User: The target is a bacterial 2-oxo-4-hydroxy-4-carboxy-5-ureidoimidazoline decarboxylase, an enzyme of urate breakdown, and the binder is a 94-residue minibinder.
Target sequence: MTSRPTDTDTTKASTIQALNALPESELRTQLRACCAANTWVEGMLAARPYADLADLHRQAENLWPSLSEADWLEAFDAHPQIGDINSLKAKYADTQATAGHEQAGASGASDDVLQRLKTQNEAYVARFGFIFIVCATGKSATEMLELLEARLPNTRAQEIDNAAREQAQITHLRLEKLL
Starting design: QSFLEFLIELSDMSPFEQHRKAQERAEELFEEGPDLEEARRELEEALERLKEARRAFVEAEEGDEREAQRAFNRALAEFLDALRAFLLEKERQQ
How does the starting design sit?

Advisor: Its helix 1 lies along a mostly nonpolar strip of the target: the binder's Leu4 meets the target's Lys89, Tyr92 and Leu114, and Ile8 meets Met144. In the loop after that helix, Asp12 hydrogen-bonds to the target's Thr137 and to the backbone of Ala136 and Thr137. On helix 4, Arg66 and Arg70 form salt bridges with the target's Asp77. All of this is modelled: the poses are computed, and each change in binding is read from how a structure prediction model scores that variant's interface, not from a measurement.

User: Round one pairs Phe3 to Val on helix 1 with Ser14 to Trp in the loop. What happens?

Advisor: The pair is predicted to be highly damaging, so the incumbent stays. Before the change, Phe3 packs against the target's Tyr92, and the small Ser14 sits against Ala33 and Arg174. With both substitutions the model no longer settles on a reliable pose, so there are no new contacts to read. A plausible reason is that Trp is too bulky for Ser14's place, but the loss of Phe3's ring could matter too.

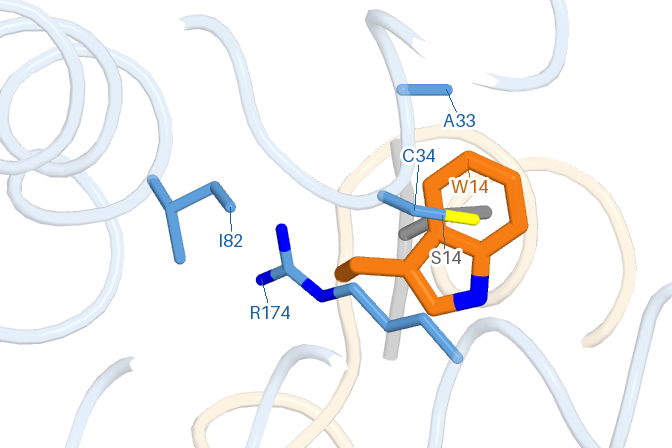
Ser14 to Trp, laid onto the earlier design's pose, near the target's Ala33, Cys34, Ile82 and Arg174; the old side chain is gray, the new one orange and the target's residues blue. Throughout, dashed lines are the polar contacts of just the one model drawn; the description keeps to bonds found in a majority of the models.

User: Next, Ile8 to Tyr on helix 1 and Gln69 to Asp on helix 4?

Advisor: Predicted binding is sharply reduced, and the incumbent is kept. Ile8 packs on the target's Met144, while Gln69 only grazes Arg32 and Ala36. The variant's pose is too uncertain to interpret. Tyr is larger and more polar than Ile, which may suit this nonpolar contact poorly, though the pair doesn't separate the two effects.

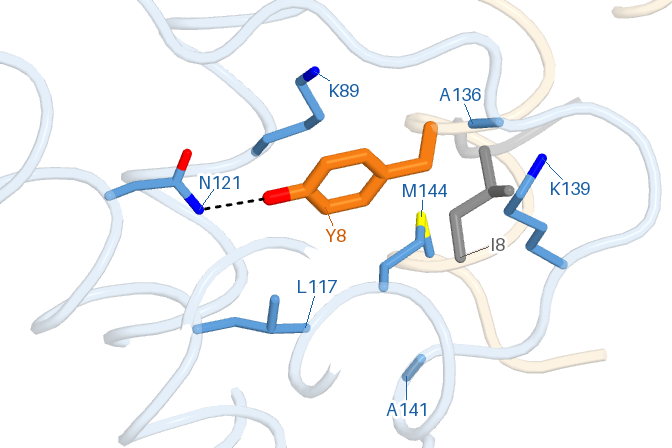
Ile8 to Tyr, with the target's Lys89, Leu117, Asn121, Ala136, Lys139, Ala141 and Met144.

User: Then Leu4 to Phe on helix 1, with Phe16 to Gln on helix 2?

Advisor: This pair is predicted to strengthen binding by a large margin and becomes the incumbent. The whole pose shifts. Phe4 now packs among the target's Ser107, Leu114, Leu117, Ser140 and Ala141, and its backbone hydrogen-bonds with that of Ser107. Phe16 had packed on Thr10, Thr29 and Ala33; Gln16 makes only light contact there. Gln may simply be more at ease in a spot that is barely buried, but with the pose moving, neither substitution can claim the gain.

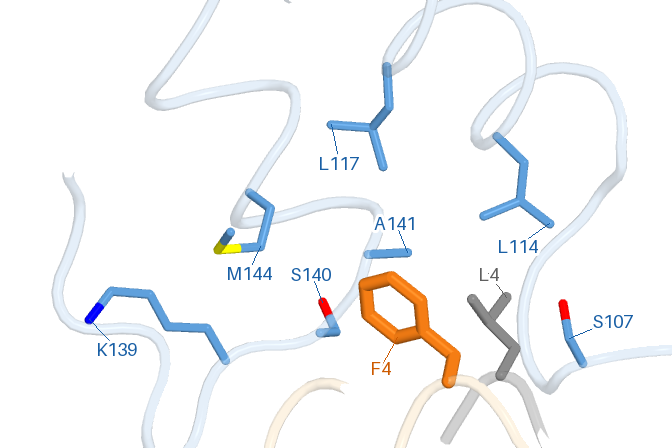
Leu4 to Phe, with the target's Ser107, Leu114, Leu117, Lys139, Ser140, Ala141 and Met144.

User: From there, Phe57 to Val on helix 3 and Asp81 to Ala on helix 4?

Advisor: The variant falls far below the incumbent in silico and is dropped. Phe57 packs on the target's Ala33, and Asp81 lies against Leu88. No dependable pose remains once both are changed. Val is smaller than Phe and lacks its ring, so lost contact at Ala33 is one possible cause; Asp81's share is unknown.

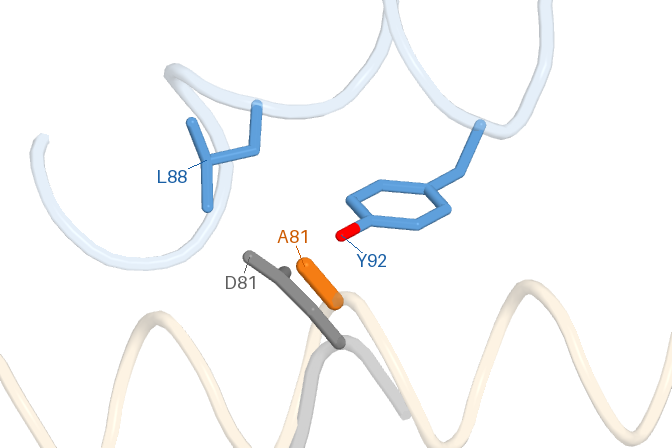
Asp81 to Ala, with the target's Leu88 and Tyr92.

User: What about Ser11 to Leu, near the end of helix 1, together with Phe57 to Tyr?

Advisor: The two together are predicted to be advantageous, a plain gain, and they are carried forward. Ser11 only brushes the target's Ile82, Ala136 and Arg174, whereas Leu11 packs on Ile82 and Ala136. Tyr57 keeps the packing on Ala33 and adds a hydrogen bond to that residue's backbone. Extra nonpolar contact and a retained ring that can also hydrogen-bond both fit the result, but the round doesn't divide the credit.

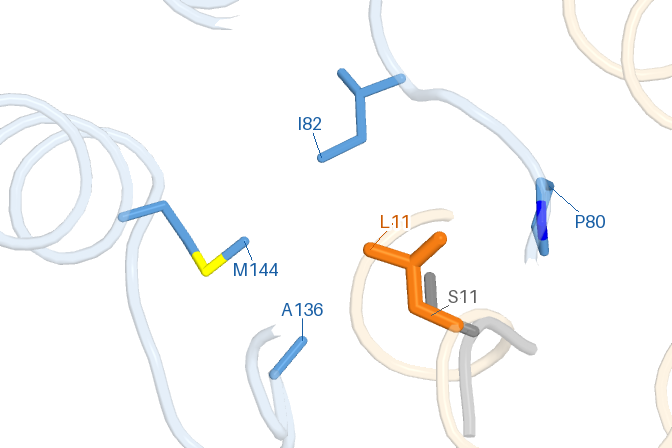
Ser11 to Leu, with the target's Pro80, Ile82, Ala136 and Met144.

User: Now Ile8 to Leu, with Arg54 to Ile on helix 3?

Advisor: Predicted binding is essentially unchanged, so the incumbent stands. Leu8 still packs on the target's Ala136 and Met144 and also reaches Ser140. Arg54 had lightly touched Asp9 and Thr10, and Ile54 has no lasting contact. Leu and Ile are similar in size and both nonpolar, which probably explains why position 8 accepts the swap.

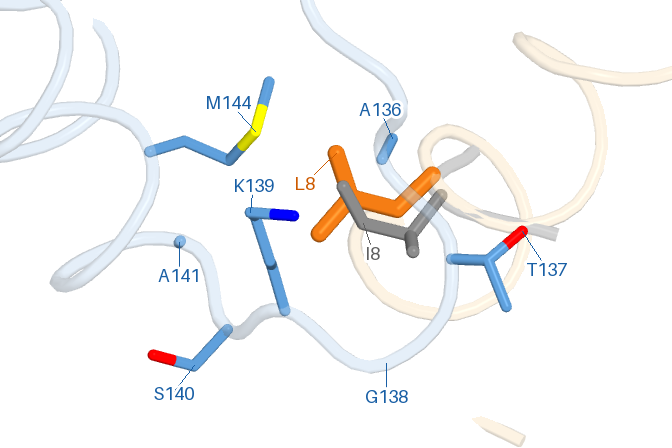
Ile8 to Leu, with the target's Ala136, Thr137, Gly138, Lys139, Ser140, Ala141 and Met144.

User: Asp12 to Glu in the loop, and Leu88 to Ser at the far end of helix 4?

Advisor: This combination is predicted to weaken binding, and it is not adopted. Glu12 keeps the hydrogen bonds to the target's Thr137 and to the backbone of Ala136 and Thr137, but its packing on Ala136 is gone. Leu88 touches the target only faintly, and so does Ser88. The longer Glu may fit this tight set of contacts less well, yet the contact changes are too small to settle the matter.

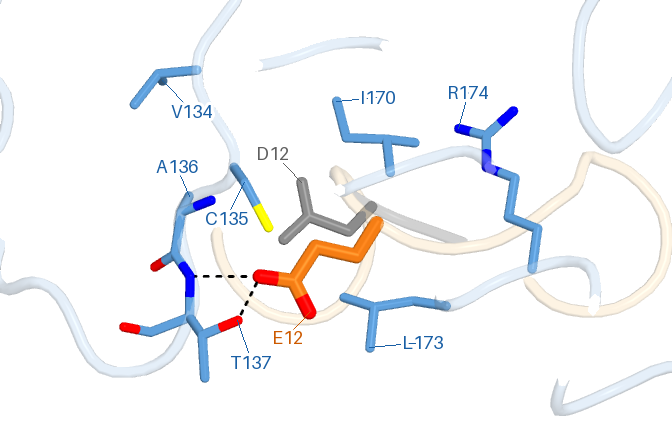
Asp12 to Glu, with the target's Val134, Cys135, Ala136, Thr137, Ile170, Leu173 and Arg174.

User: Suppose position 4 goes from Phe back to Leu, with Gly33 to Ser in the loop between helices 2 and 3?

Advisor: The variant outperforms the incumbent in silico and replaces it. Phe4 had packed on the target's Leu114, Leu117, Ser140 and Ala141; Leu4 packs on Ser110, Val113, Leu114 and Ala141. The smaller side chain may suit the shifted pose better. Position 33 has no steady target contact before or after, so the contacts don't show whether Ser33 contributes. Of round three's pair, only Gln16 now remains.

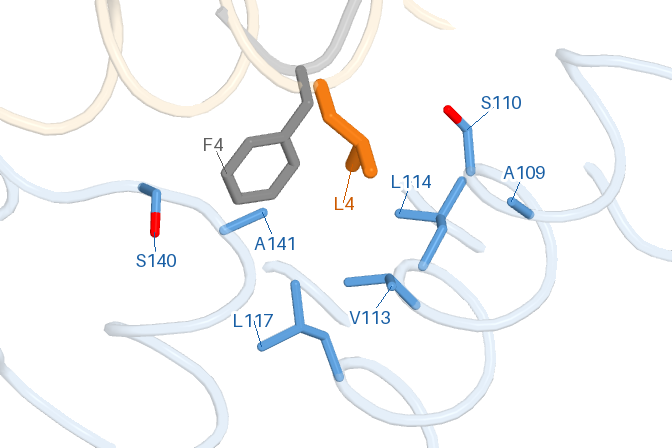
Phe4 to Leu, with the target's Ala109, Ser110, Val113, Leu114, Leu117, Ser140 and Ala141.

User: Glu17 to Met on helix 2 and Arg70 to Ile on helix 4?

Advisor: Both are tolerated, with no real change predicted; the incumbent remains. Glu17 had a slight contact with the target's Lys177, which Met17 loses. Ile70 can't form Arg70's salt bridge with Asp77. Arg66 also pairs with Asp77 in the incumbent, so the charge there may still be answered.

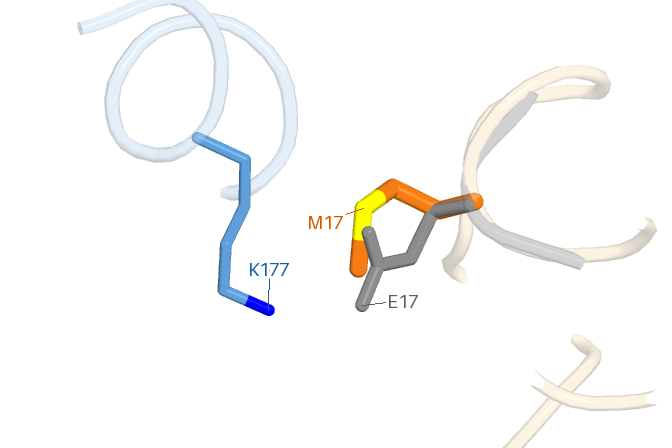
Glu17 to Met, with the target's Lys177.

User: Arg20 to Ser on helix 2, and Arg54 to Tyr on helix 3?

Advisor: Predicted binding holds level, and the incumbent is retained. Neither position has steady target contact, with the old side chain or the new, which fits the flat result. Oddly, Tyr57 loses its packing and hydrogen bond at the target's Ala33 in this model, and the contacts don't explain why that costs nothing.

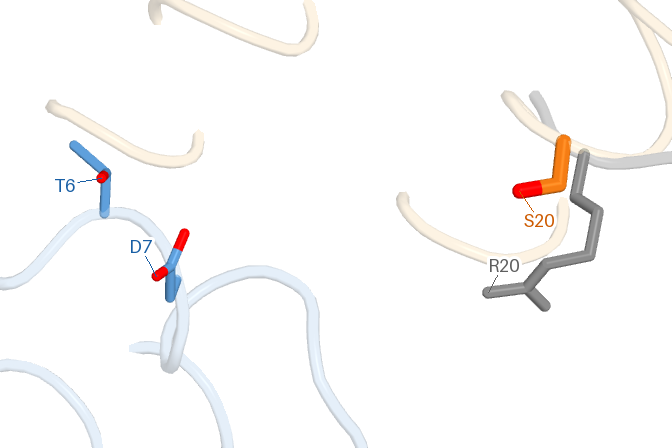
Arg20 to Ser, with the target's Thr6 and Asp7.

User: Leu11 to Tyr, plus Arg70 to Lys?

Advisor: The pair is predicted to be neutral, and the incumbent stays. Tyr11 keeps Leu11's packing on the target's Ile82 and Ala136, adds Pro80 and Val134, and hydrogen-bonds to the backbone of Phe132. Lys70 preserves the positive charge and the salt bridge with Asp77. More contacts, then, don't bring a predicted gain here.

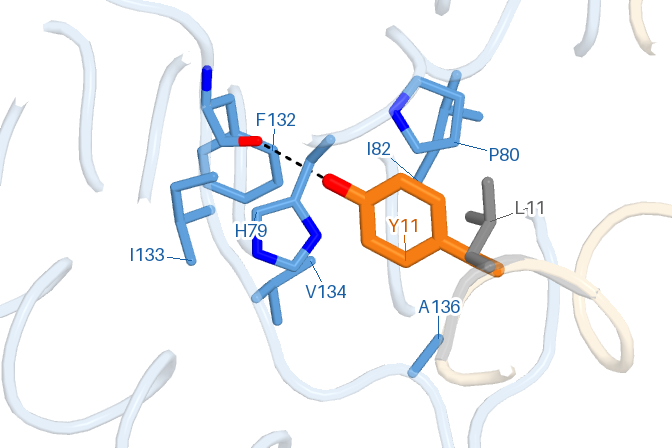
Leu11 to Tyr, with the target's His79, Pro80, Ile82, Phe132, Ile133, Val134 and Ala136.

User: Gln23 to Ser on helix 2, and Ala77 to His on helix 4?

Advisor: No meaningful shift is predicted, so nothing is carried forward. Position 23 has no steady contact either way. Ala77 packs on the target's Asp84 and Ile85; His77 keeps Asp84, trades Ile85 for Pro80 and Gln81, and hydrogen-bonds to Gln81's backbone. The larger polar side chain seems to find room without improving the prediction.

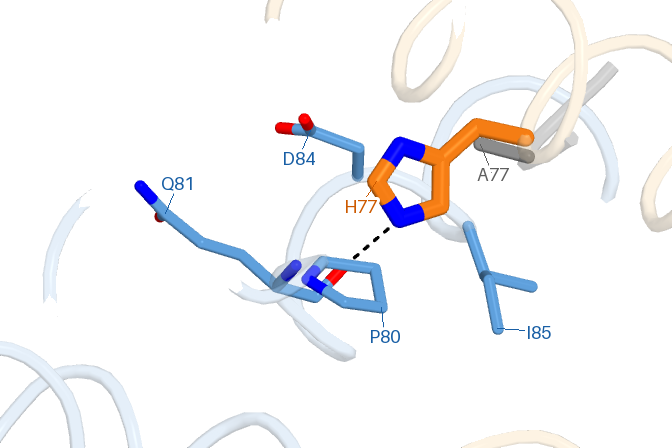
Ala77 to His, with the target's Pro80, Gln81, Asp84 and Ile85.

User: Asp12 to Asn, with Ala77 to Ile?

Advisor: The substitutions leave predicted binding about where it was, and the incumbent is unchanged. Asn12 hydrogen-bonds to the backbone of the target's Val134 and Ala136, but gives up the bonds to Thr137. Its own backbone still bonds to Arg174. Ile77 packs on Asp84 and Ile85 just as Ala77 does. Asn is close to Asp in size and still polar, which may be why the loop copes without the charge.

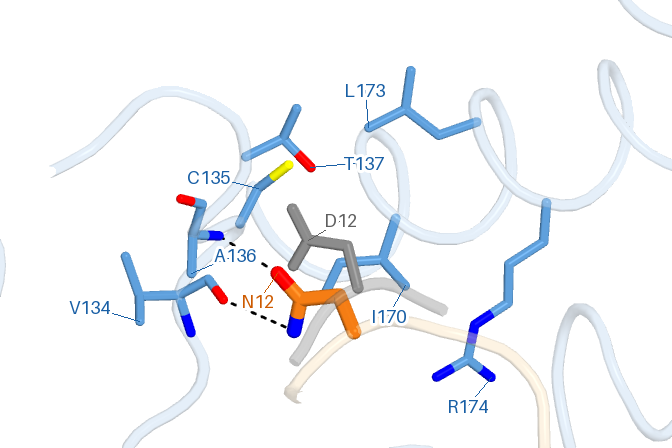
Asp12 to Asn, with the target's Val134, Cys135, Ala136, Thr137, Ile170, Leu173 and Arg174.

User: Arg54 to Lys, and Arg70 to Phe?

Advisor: Again the prediction is level with the incumbent, which stays. Position 54 is free of steady contact in both versions. Phe70 merely skims the target's Asp77, so the salt bridge is lost, as it was with Ile70. Arg66 may again be enough to answer that charge.

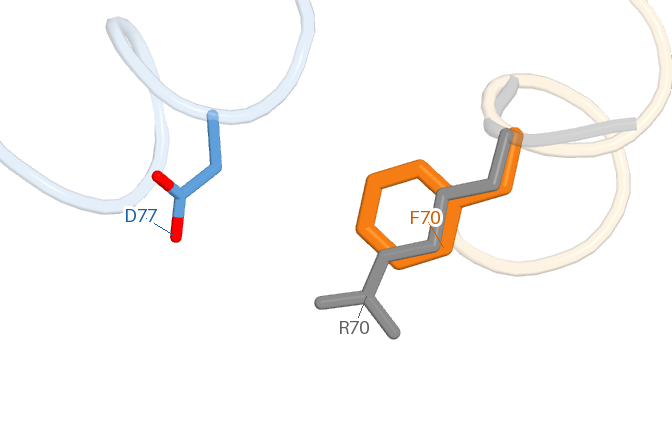
Arg70 to Phe, with the target's Asp77.

User: Ser14 to Phe in the loop, and Glu17 to Gln on helix 2?

Advisor: The pair is predicted to be severely damaging, and the incumbent is kept. Ser14 lightly touches the target's Ala33 and Arg174, and Glu17 lightly touches Lys177. The variant has no trustworthy pose. As with Trp14, a large aromatic probably crowds this spot. Met17 was tolerated earlier, which makes Phe14 the likelier cause, though not a proven one.

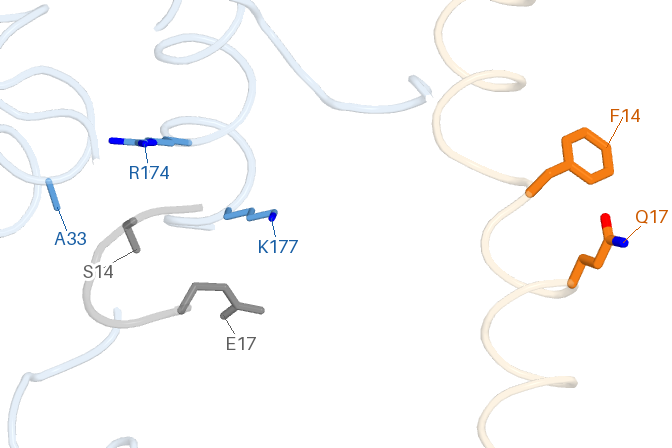
Ser14 to Phe and Glu17 to Gln, laid onto the earlier design's pose, with the target's Ala33, Arg174 and Lys177.

User: Leu7 to Val on helix 1, and Gln16 to Asp on helix 2?

Advisor: They are tolerated, with predicted binding unchanged and no new incumbent. Val7 still packs on the target's Ile85, as Leu7 does; both are nonpolar. Gln16 grazes Ala33 and Asp16 grazes Thr10, so little rests on either.

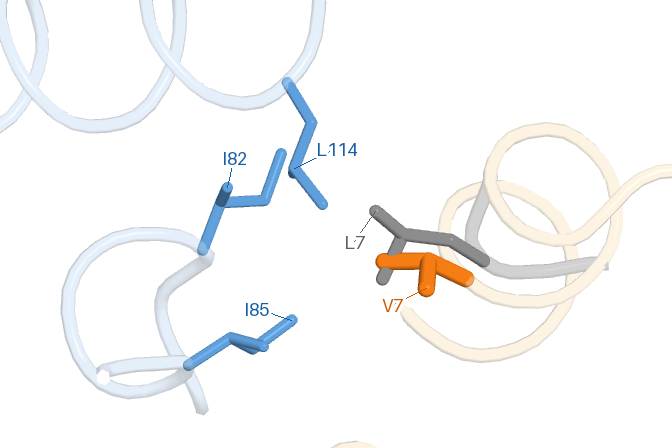
Leu7 to Val, with the target's Ile82, Ile85 and Leu114.

User: And Met13 to Leu in the loop, with Glu65 to Asn on helix 4?

Advisor: Predicted binding is on a par with the incumbent, which is retained. Position 13 keeps its backbone hydrogen bond to the target's Arg174, and Leu13 also packs on Lys177. Asn65 still packs on Arg32 but, being uncharged, loses Glu65's salt bridge. Neither change moves the prediction noticeably.

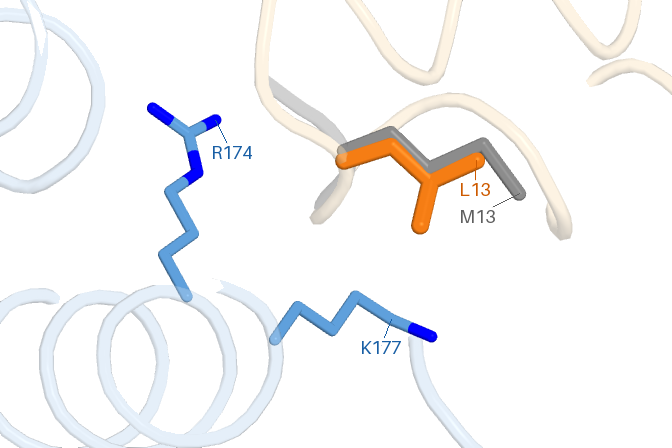
Met13 to Leu, with the target's Arg174 and Lys177.

User: Which design stands at the end, and what does this target want from a binder?

Advisor: The best design is the incumbent from round eight. It differs from the start by Ser11 to Leu, Phe16 to Gln, Gly33 to Ser and Phe57 to Tyr, and is predicted to bind far better than the start.
Final design: QSFLEFLIELLDMSPQEQHRKAQERAEELFEESPDLEEARRELEEALERLKEARRAYVEAEEGDEREAQRAFNRALAEFLDALRAFLLEKERQQ

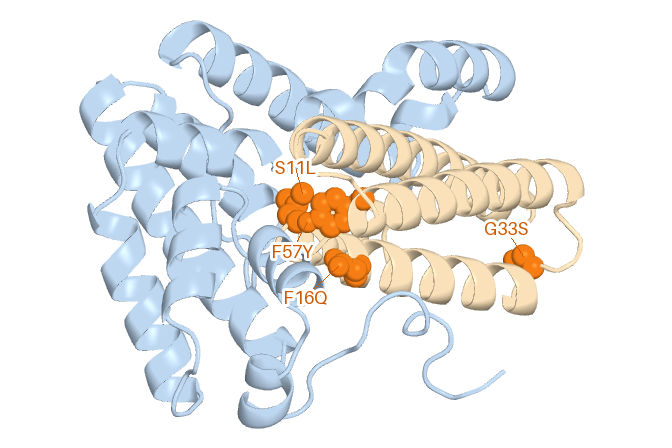
The whole final complex, with the target in pale blue, the binder in pale orange, and the side chains that differ from the start as orange spheres.

Advisor: The predictions favor a nonpolar face on helix 1. Leu4, Leu7, Ile8 and Leu11 line the target's Ile82, Ile85, Leu114, Ala141 and Met144. Leu or Val serves at 7, Ile or Leu at 8, and Leu or Tyr at 11; Tyr at 8 is best avoided, though it was tried only alongside another change.

In the loop, position 12 wants a short polar side chain, Asp or Asn, near Ala136; Glu came with a predicted loss, but not alone. Position 14 should stay small, since both variants with a large aromatic there collapsed in prediction.

Position 57 favors an aromatic ring beside Ala33, with Tyr in the best design and Val in a failed pair. On helix 4, Arg66 and Arg70 answer Asp77, yet position 70 alone seems dispensable. Positions 20, 23 and 54 make no steady contact in the final pose, so changes there are expected to matter little.